Interviewer: The target is a YdhG-like domain-containing protein from Bacteroidota, possibly just one domain: MAQMSVNDILARYDEKIALLASQLRKFILDELKDIREIPDDSANIIGYGYGTGYKDMICTILLSKKGVKLGFYKGSELPDPNNILIGTGKIHRFAEIKSAPGIADPALKKMLIAAVAAHKKRQA

The starting nanobody, numbered sequentially along its chain: EVQLVESGGGLVQAGGSLRLSCAASGSDDWAYTMGWYRQAPGKQRVVVASITINGEEKYSNSVKGRFTISRDNAKNTVYLQMNSLKPEDTAVYYCWLKMFGQPKYWGQGTQVTVSS

A model of the two together, with the target as the first chain:
Amino acid sequence: MAQMSVNDILARYDEKIALLASQLRKFILDELKDIREIPDDSANIIGYGYGTGYKDMICTILLSKKGVKLGFYKGSELPDPNNILIGTGKIHRFAEIKSAPGIADPALKKMLIAAVAAHKKRQA
Amino acid sequence: EVQLVESGGGLVQAGGSLRLSCAASGSDDWAYTMGWYRQAPGKQRVVVASITINGEEKYSNSVKGRFTISRDNAKNTVYLQMNSLKPEDTAVYYCWLKMFGQPKYWGQGTQVTVSS
């Protein structure tokens, strides 16, 4: 069910964007054990969290005709020494994913780890 | 609790323009999609336009090319610029937003009346 809905979202985009998003998806699932994958076709996003609510989200894959972004819940509070995060909202931040080598950037993995740690701290 | 406040409705002659605004309060600016529905007298509420947090816009066929949706994430506000208005655009326009994992939240609506 979730796999079918993810594929439906990806099919809306050209092959390059869909492939990049798929590679990012695999990276997230490999790094974050037991995380829930929740597609939202109304916004063309795929959410990843340890629960079903927006406050339980760690990150989101954001697709557009322009490319792929990885969004971070309360990203404004995360340490960002390599300046990979963009965004103008009060709390929401994004990293642009421009290529497969960008997914392998250690700064991105560190950000995922920081987002999980921040989530755990909010739940304490 | 999320509250949505619409403004900008009113009476306008056919061919005219209006700009609707909808400010959201009580959210953490994590609204993944915001949009507009409208309900004409005696009809069901129908989609007008929506915009994702990433800026992707969708429009119903009846408004494409005439209406433009936009959002300001810093102000947690969505806008609907309505140009080339027609009498059939007469309706109550409802703002909505959707946070991940939540049902849609709706505003109270603002009346748009387009006279011929």

Designer: All structures and binding effects here are computed estimates, and none has been tested experimentally.

Interviewer: The first trial mutates the binder with D29->V + T52->R. What happens?

Designer: Predicted binding is much weaker. D29, in CDR1, hydrogen bonds to the backbone of target K90 and I91, which valine's side chain cannot do. T52, in CDR2, only grazes target A43, and arginine may be too large there. The mutant has no reliable modeled pose, so both explanations are tentative.

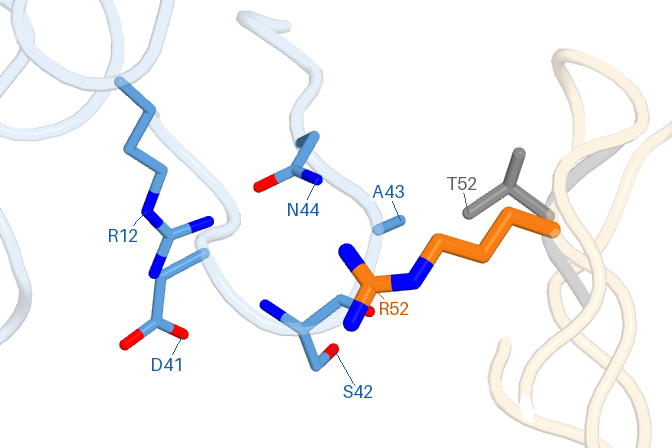
T52->R near target S42, A43 and N44, with the old side chain gray, the new one orange and target residues blue. Only one of the repeated predictions is pictured each time, with dashes for its possible hydrogen bonds; the description keeps to bonds found in a majority of the models.

Interviewer: Back on the starting design, what about D29->E + Y32->S?

Designer: The pair is predicted to be harmless, but no better. Glutamate keeps the charge and backbone hydrogen bonds, adding one to target H92. In the same loop, serine gives up the tyrosine's packing on target I45 and T60. Gain and loss may cancel, and the starting design remains the current lead.

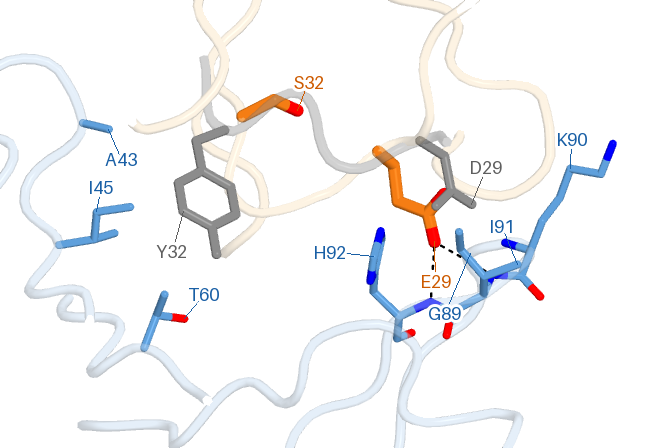
D29->E + Y32->S with target I45, T60, K90, I91 and H92.

Interviewer: And D29->V + Y32->W?

Designer: That is predicted to destabilize the complex. Valine again removes a hydrogen-bonding side chain, while tryptophan could crowd target I45 and T60. The pose is too uncertain to show the new contacts.

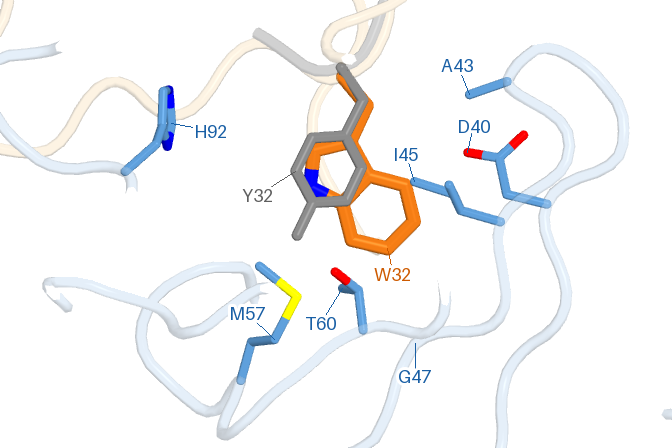
Y32->W near target A43, I45 and T60.

Interviewer: What does W30->N + F100->V do?

Designer: Predicted binding hardly changes. In CDR1, asparagine loses the tryptophan's packing on target Y54, F72, Y73 and H92. In CDR3, valine keeps hydrophobic contact with target I38 and M57 and reaches I45, but leaves D40 and G47. Binder Y32 and T33 gain contacts, perhaps compensating. Neither mutation is kept.

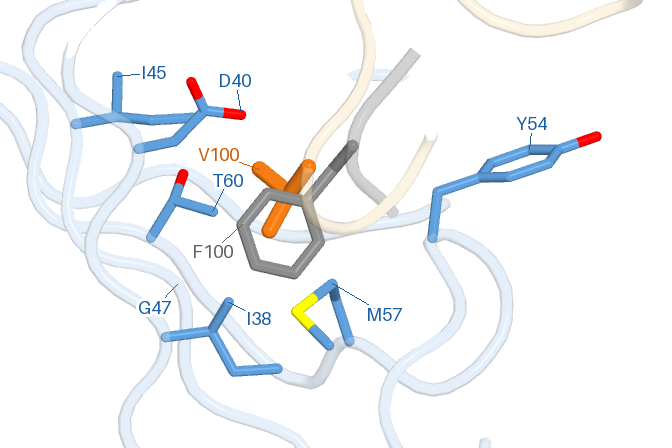
F100->V among target I38, I45 and M57.

Interviewer: How does Y32->V + K98->R fare?

Designer: It is predicted to stabilize the complex greatly, and becomes the current lead. Valine trades the tyrosine's contact with target T60 for A43 while staying on I45, a nonpolar pair that plausibly suits a compact side chain. In CDR3, arginine keeps the salt bridge to target D40, and its broader charged tip also hydrogen bonds to S42. Either mutation could be responsible.

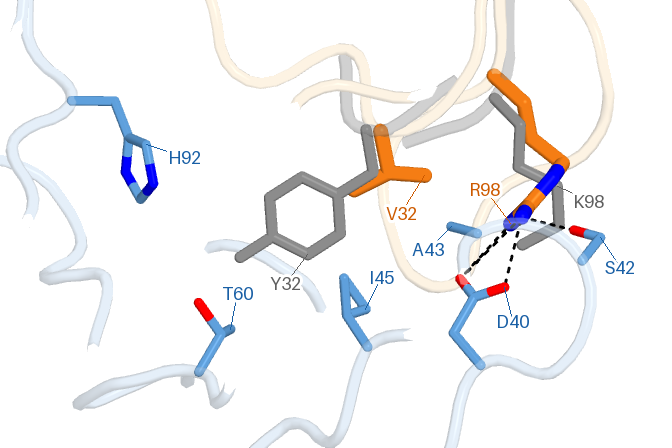
Y32->V + K98->R with target D40, S42, A43 and I45.

Interviewer: From there, V32->A + F100->Y?

Designer: This is predicted to be very harmful. Alanine loses the packing on target A43 and I45. Tyrosine keeps the phenylalanine's contacts and adds a hydrogen bond to the target I38 backbone, but burying a hydroxyl may be costly. Serine at 32 was tolerated earlier, so I cannot simply blame the smaller side chain.

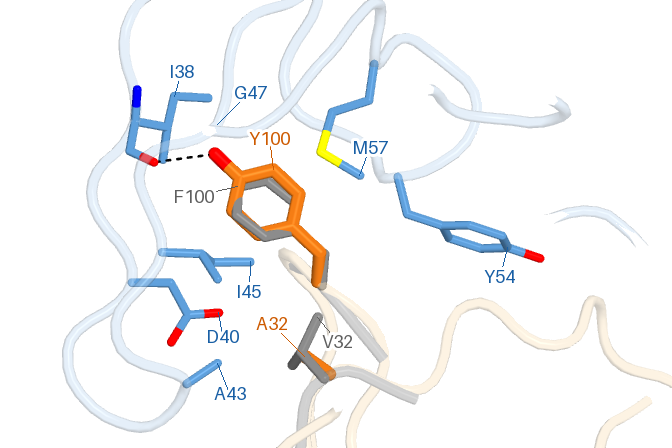
V32->A + F100->Y with target I38, A43, I45 and M57.

Interviewer: What about T33->V + I53->L?

Designer: Predicted binding is stronger, and this becomes the current lead. In CDR1, swapping threonine's hydroxyl for a methyl turns a glancing contact into packing on target A43. In CDR2, isoleucine only brushed target L62 and H92, whereas leucine reaches F94. Neighboring binder N54 also gains contacts with target L62 and L63. A better nonpolar fit is the likely reason.

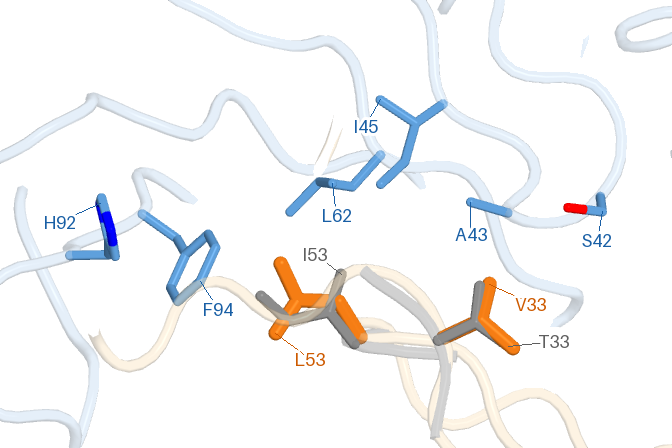
T33->V + I53->L with target A43, L62, H92 and F94.

Interviewer: Take T52->Y + F100->R.

Designer: Together they are predicted to destabilize the complex severely. Tyrosine packs on target A43, as threonine did, but binder V33 loses that contact and binder N54 loses hydrogen bonds, suggesting crowding. Arginine retains only target I45 and M57 from the phenylalanine's broad patch, and a charge probably suits that greasy surface poorly.

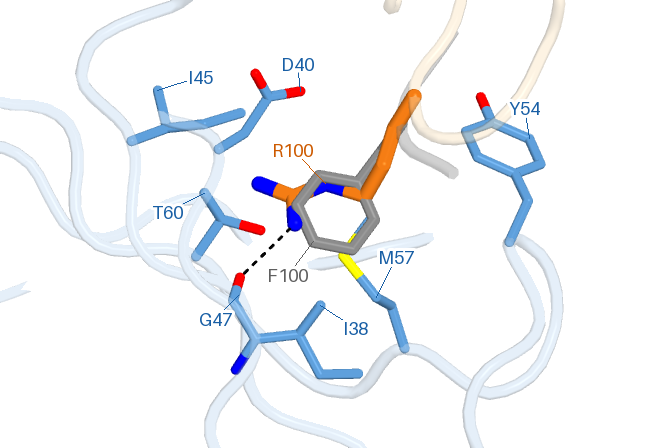
F100->R near target I38, I45, Y54 and M57.

Interviewer: And D29->E + N54->P?

Designer: Predicted binding weakens. Binder N54, in CDR2, hydrogen bonds to target K69 and the backbone of L62 and L63, while proline offers only packing on those leucines. Glutamate leaves the target's K90 loop for target Y54. It was tolerated in an earlier pairing, which makes proline the likelier cause.

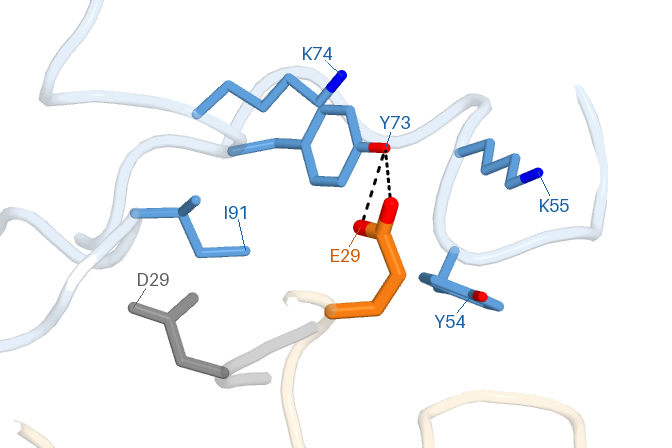
D29->E near target Y54, K55 and Y73, with the old binder overlaid on the new pose.

Interviewer: What comes of D29->I + N54->D?

Designer: A large loss in predicted binding. Isoleucine holds no lasting contact, and aspartate keeps only packing on target S64. Unlike asparagine, it cannot donate hydrogen bonds to backbone carbonyls, which may matter here. The pose shifts, pulling binder W30 off target T60 and Y73.

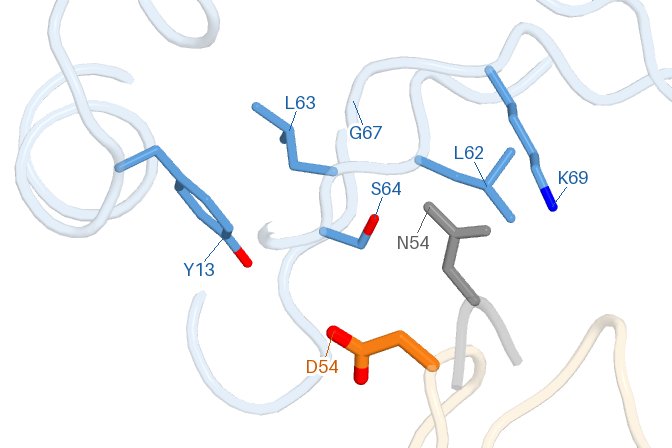
N54->D near target L62, L63, S64 and K69.

Interviewer: How about T52->Y + N54->Y?

Designer: They are predicted to be very harmful. Binder Y52 still meets target A43, but binder Y54 abandons the asparagine's hydrogen bonds, bonding to the target's own Y54 and packing on L62, H92 and F94. The binder shifts and CDR1 loses contacts, so the rings may not fit the original arrangement.

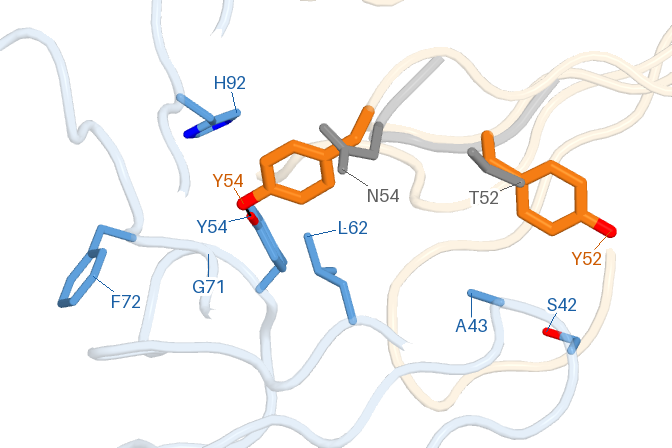
T52->Y + N54->Y with target A43, Y54, L62 and H92, the old binder overlaid on the new pose.

Interviewer: What happens with D29->V + G101->Y?

Designer: The complex is predicted to be less stable. In CDR3, glycine scarcely reaches the target, while tyrosine hydrogen bonds to the target P39 backbone. However, valine loses the aspartate's hold on the target's K90 loop, and the pose shifts. That may outweigh the new bond.

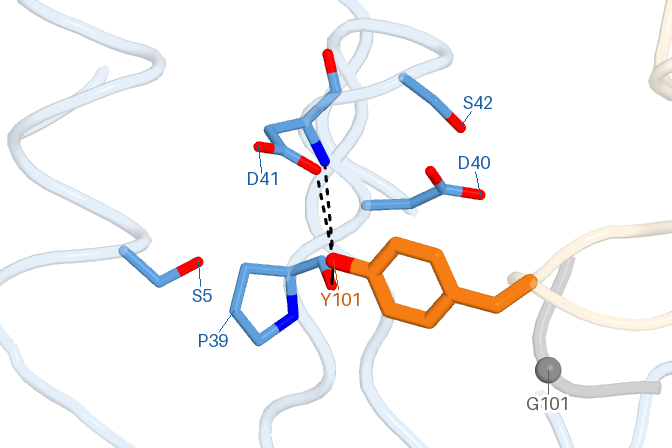
G101->Y near target P39 and D40, with the old binder overlaid on the new pose.

Interviewer: And W30->P + G101->R?

Designer: This pair is predicted to be helpful and becomes the current lead. Arginine fills space that glycine left empty, packing on target I38 and D40, with hydrogen bonds to the P39 backbone and, through its own backbone, to D40. Proline gives up most of the tryptophan's contacts but packs on target Y54 and H92, and may stiffen CDR1. Binder D29 leaves its backbone partners for target Y54, while binder D28 gains a salt bridge to target K90.

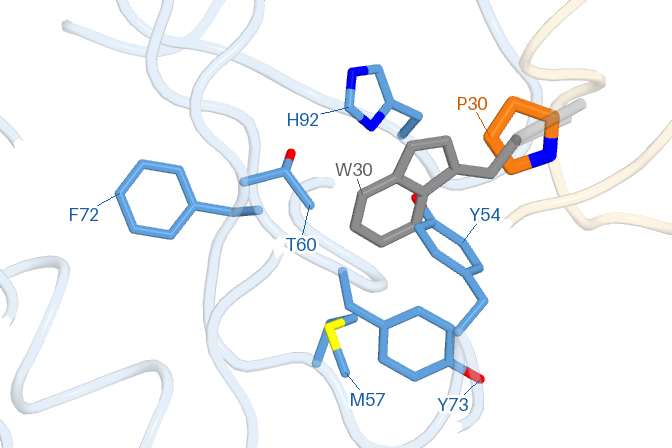
W30->P with target Y54, F72, Y73 and H92.

Interviewer: On that design, D28->Y + P30->Y?

Designer: Predicted binding is weaker. Binder Y28 cannot form the salt bridge to target K90 and only skims I91. Binder Y30 keeps target H92 but loses target Y54. The added bulk apparently does not repay those losses in CDR1.

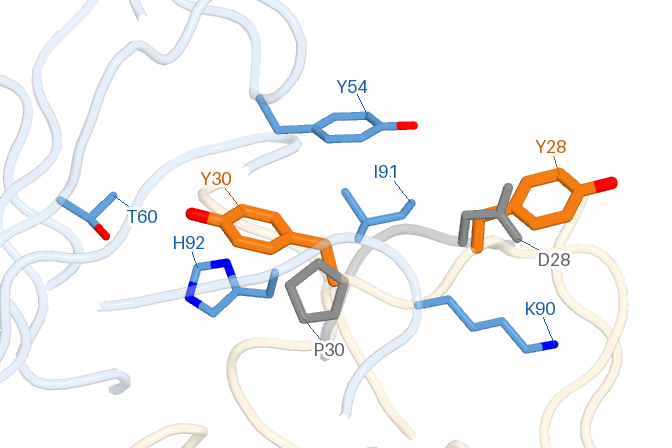
D28->Y + P30->Y with target Y54, K90, I91 and H92.

Interviewer: What does D29->T + R101->K do?

Designer: It is predicted to be harmful. Lysine reproduces the arginine's contacts, and threonine stays on target Y54 while adding K55, so the mutated residues' contacts do not explain it. The cost may be indirect, since binder D28 loses its salt bridge and its packing on target I91.

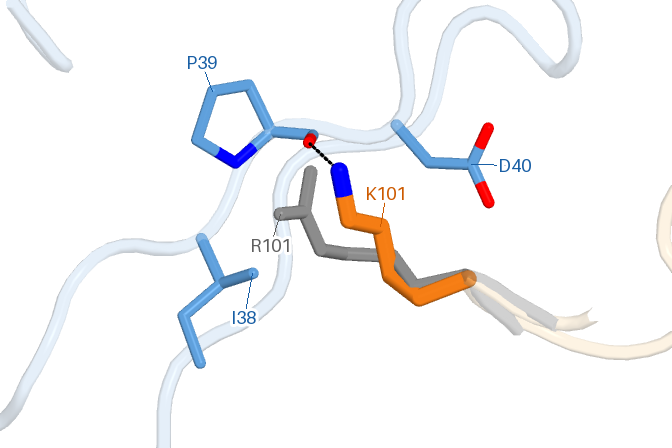
R101->K beside target I38, P39 and D40.

Interviewer: How does P30->T + R98->Y turn out?

Designer: Predicted binding falls sharply. Tyrosine hydrogen bonds to target D40 and packs against it, but the salt bridge and the bond to S42 disappear. Threonine only brushes target Y54 and H92, where proline packed. Losing the charge pair is a plausible cause, though the loop change may contribute.

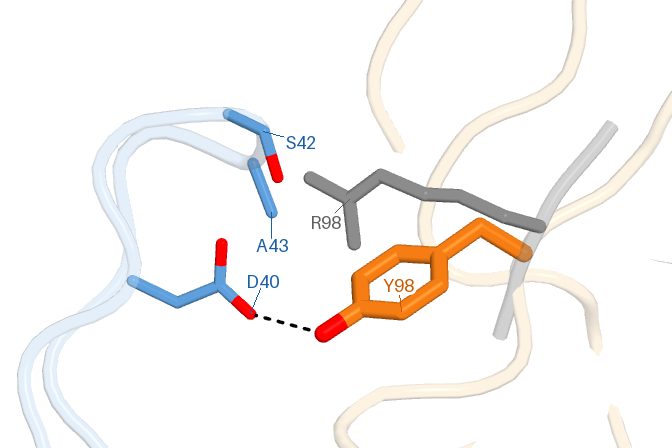
R98->Y beside target D40, S42 and A43.

Interviewer: And E56->N + R101->M?

Designer: That is predicted to destabilize the complex. In CDR2, the shorter asparagine loses the glutamate's packing on target S64 and only grazes Y13 and N44. Methionine keeps contact with target I38 and D40, but loses the hydrogen bond to the P39 backbone. It also removes a positive charge beside acidic D40, which may add to the cost.

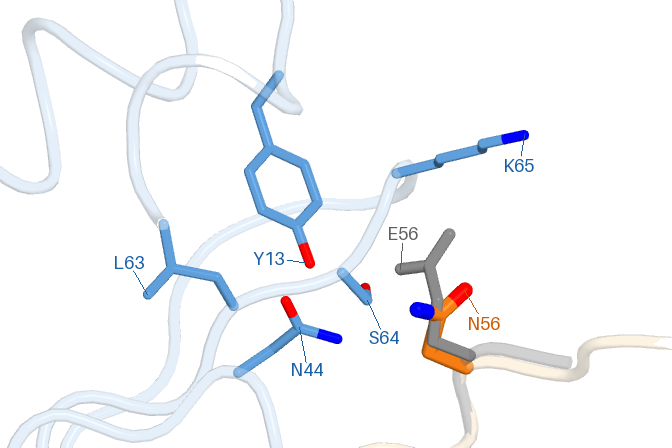
E56->N near target Y13, N44 and S64.

Interviewer: Which design is best overall?

Designer: The current lead, carrying W30->P + Y32->V + T33->V + I53->L + K98->R + G101->R. Its modeled interface is confident, and its predicted binding is much stronger than the starting design's.

Its sequence is: EVQLVESGGGLVQAGGSLRLSCAASGSDDPAVVMGWYRQAPGKQRVVVASITLNGEEKYSNSVKGRFTISRDNAKNTVYLQMNSLKPEDTAVYYCWLRMFRQPKYWGQGTQVTVSS

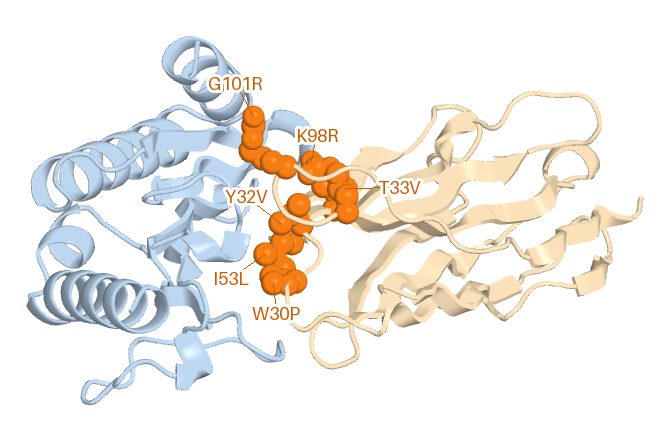
The final complex, with the target pale blue, the binder pale orange and side chains that differ from the start as orange spheres.

Interviewer: What does this target want from a binder?

Designer: Every trial paired mutations, so individual preferences are inferred. Around target D40, the predictions favor arginines: binder R98 for the salt bridge and the bond to target S42, and R101 for packing and backbone hydrogen bonds. They favor a hydrophobic residue at 100 against target I38, I45 and M57. The lead has phenylalanine, though valine was tolerated.

Near target A43 and I45, they favor compact side chains, namely binder V32, V33 and T52. Binder L53 packs on target H92, while N54 supplies an amide for the target L62 backbone and K69, and E56 rests on target S64. In CDR1, they favor an acidic residue at 28 facing target K90, an acidic one at 29, and proline at 30 against target Y54 and H92.

The predictions argue against bulky residues at 52, replacing binder N54, nonpolar residues at 29, a charge or hydroxyl at 100, and removing the positive charge at 98 or 101.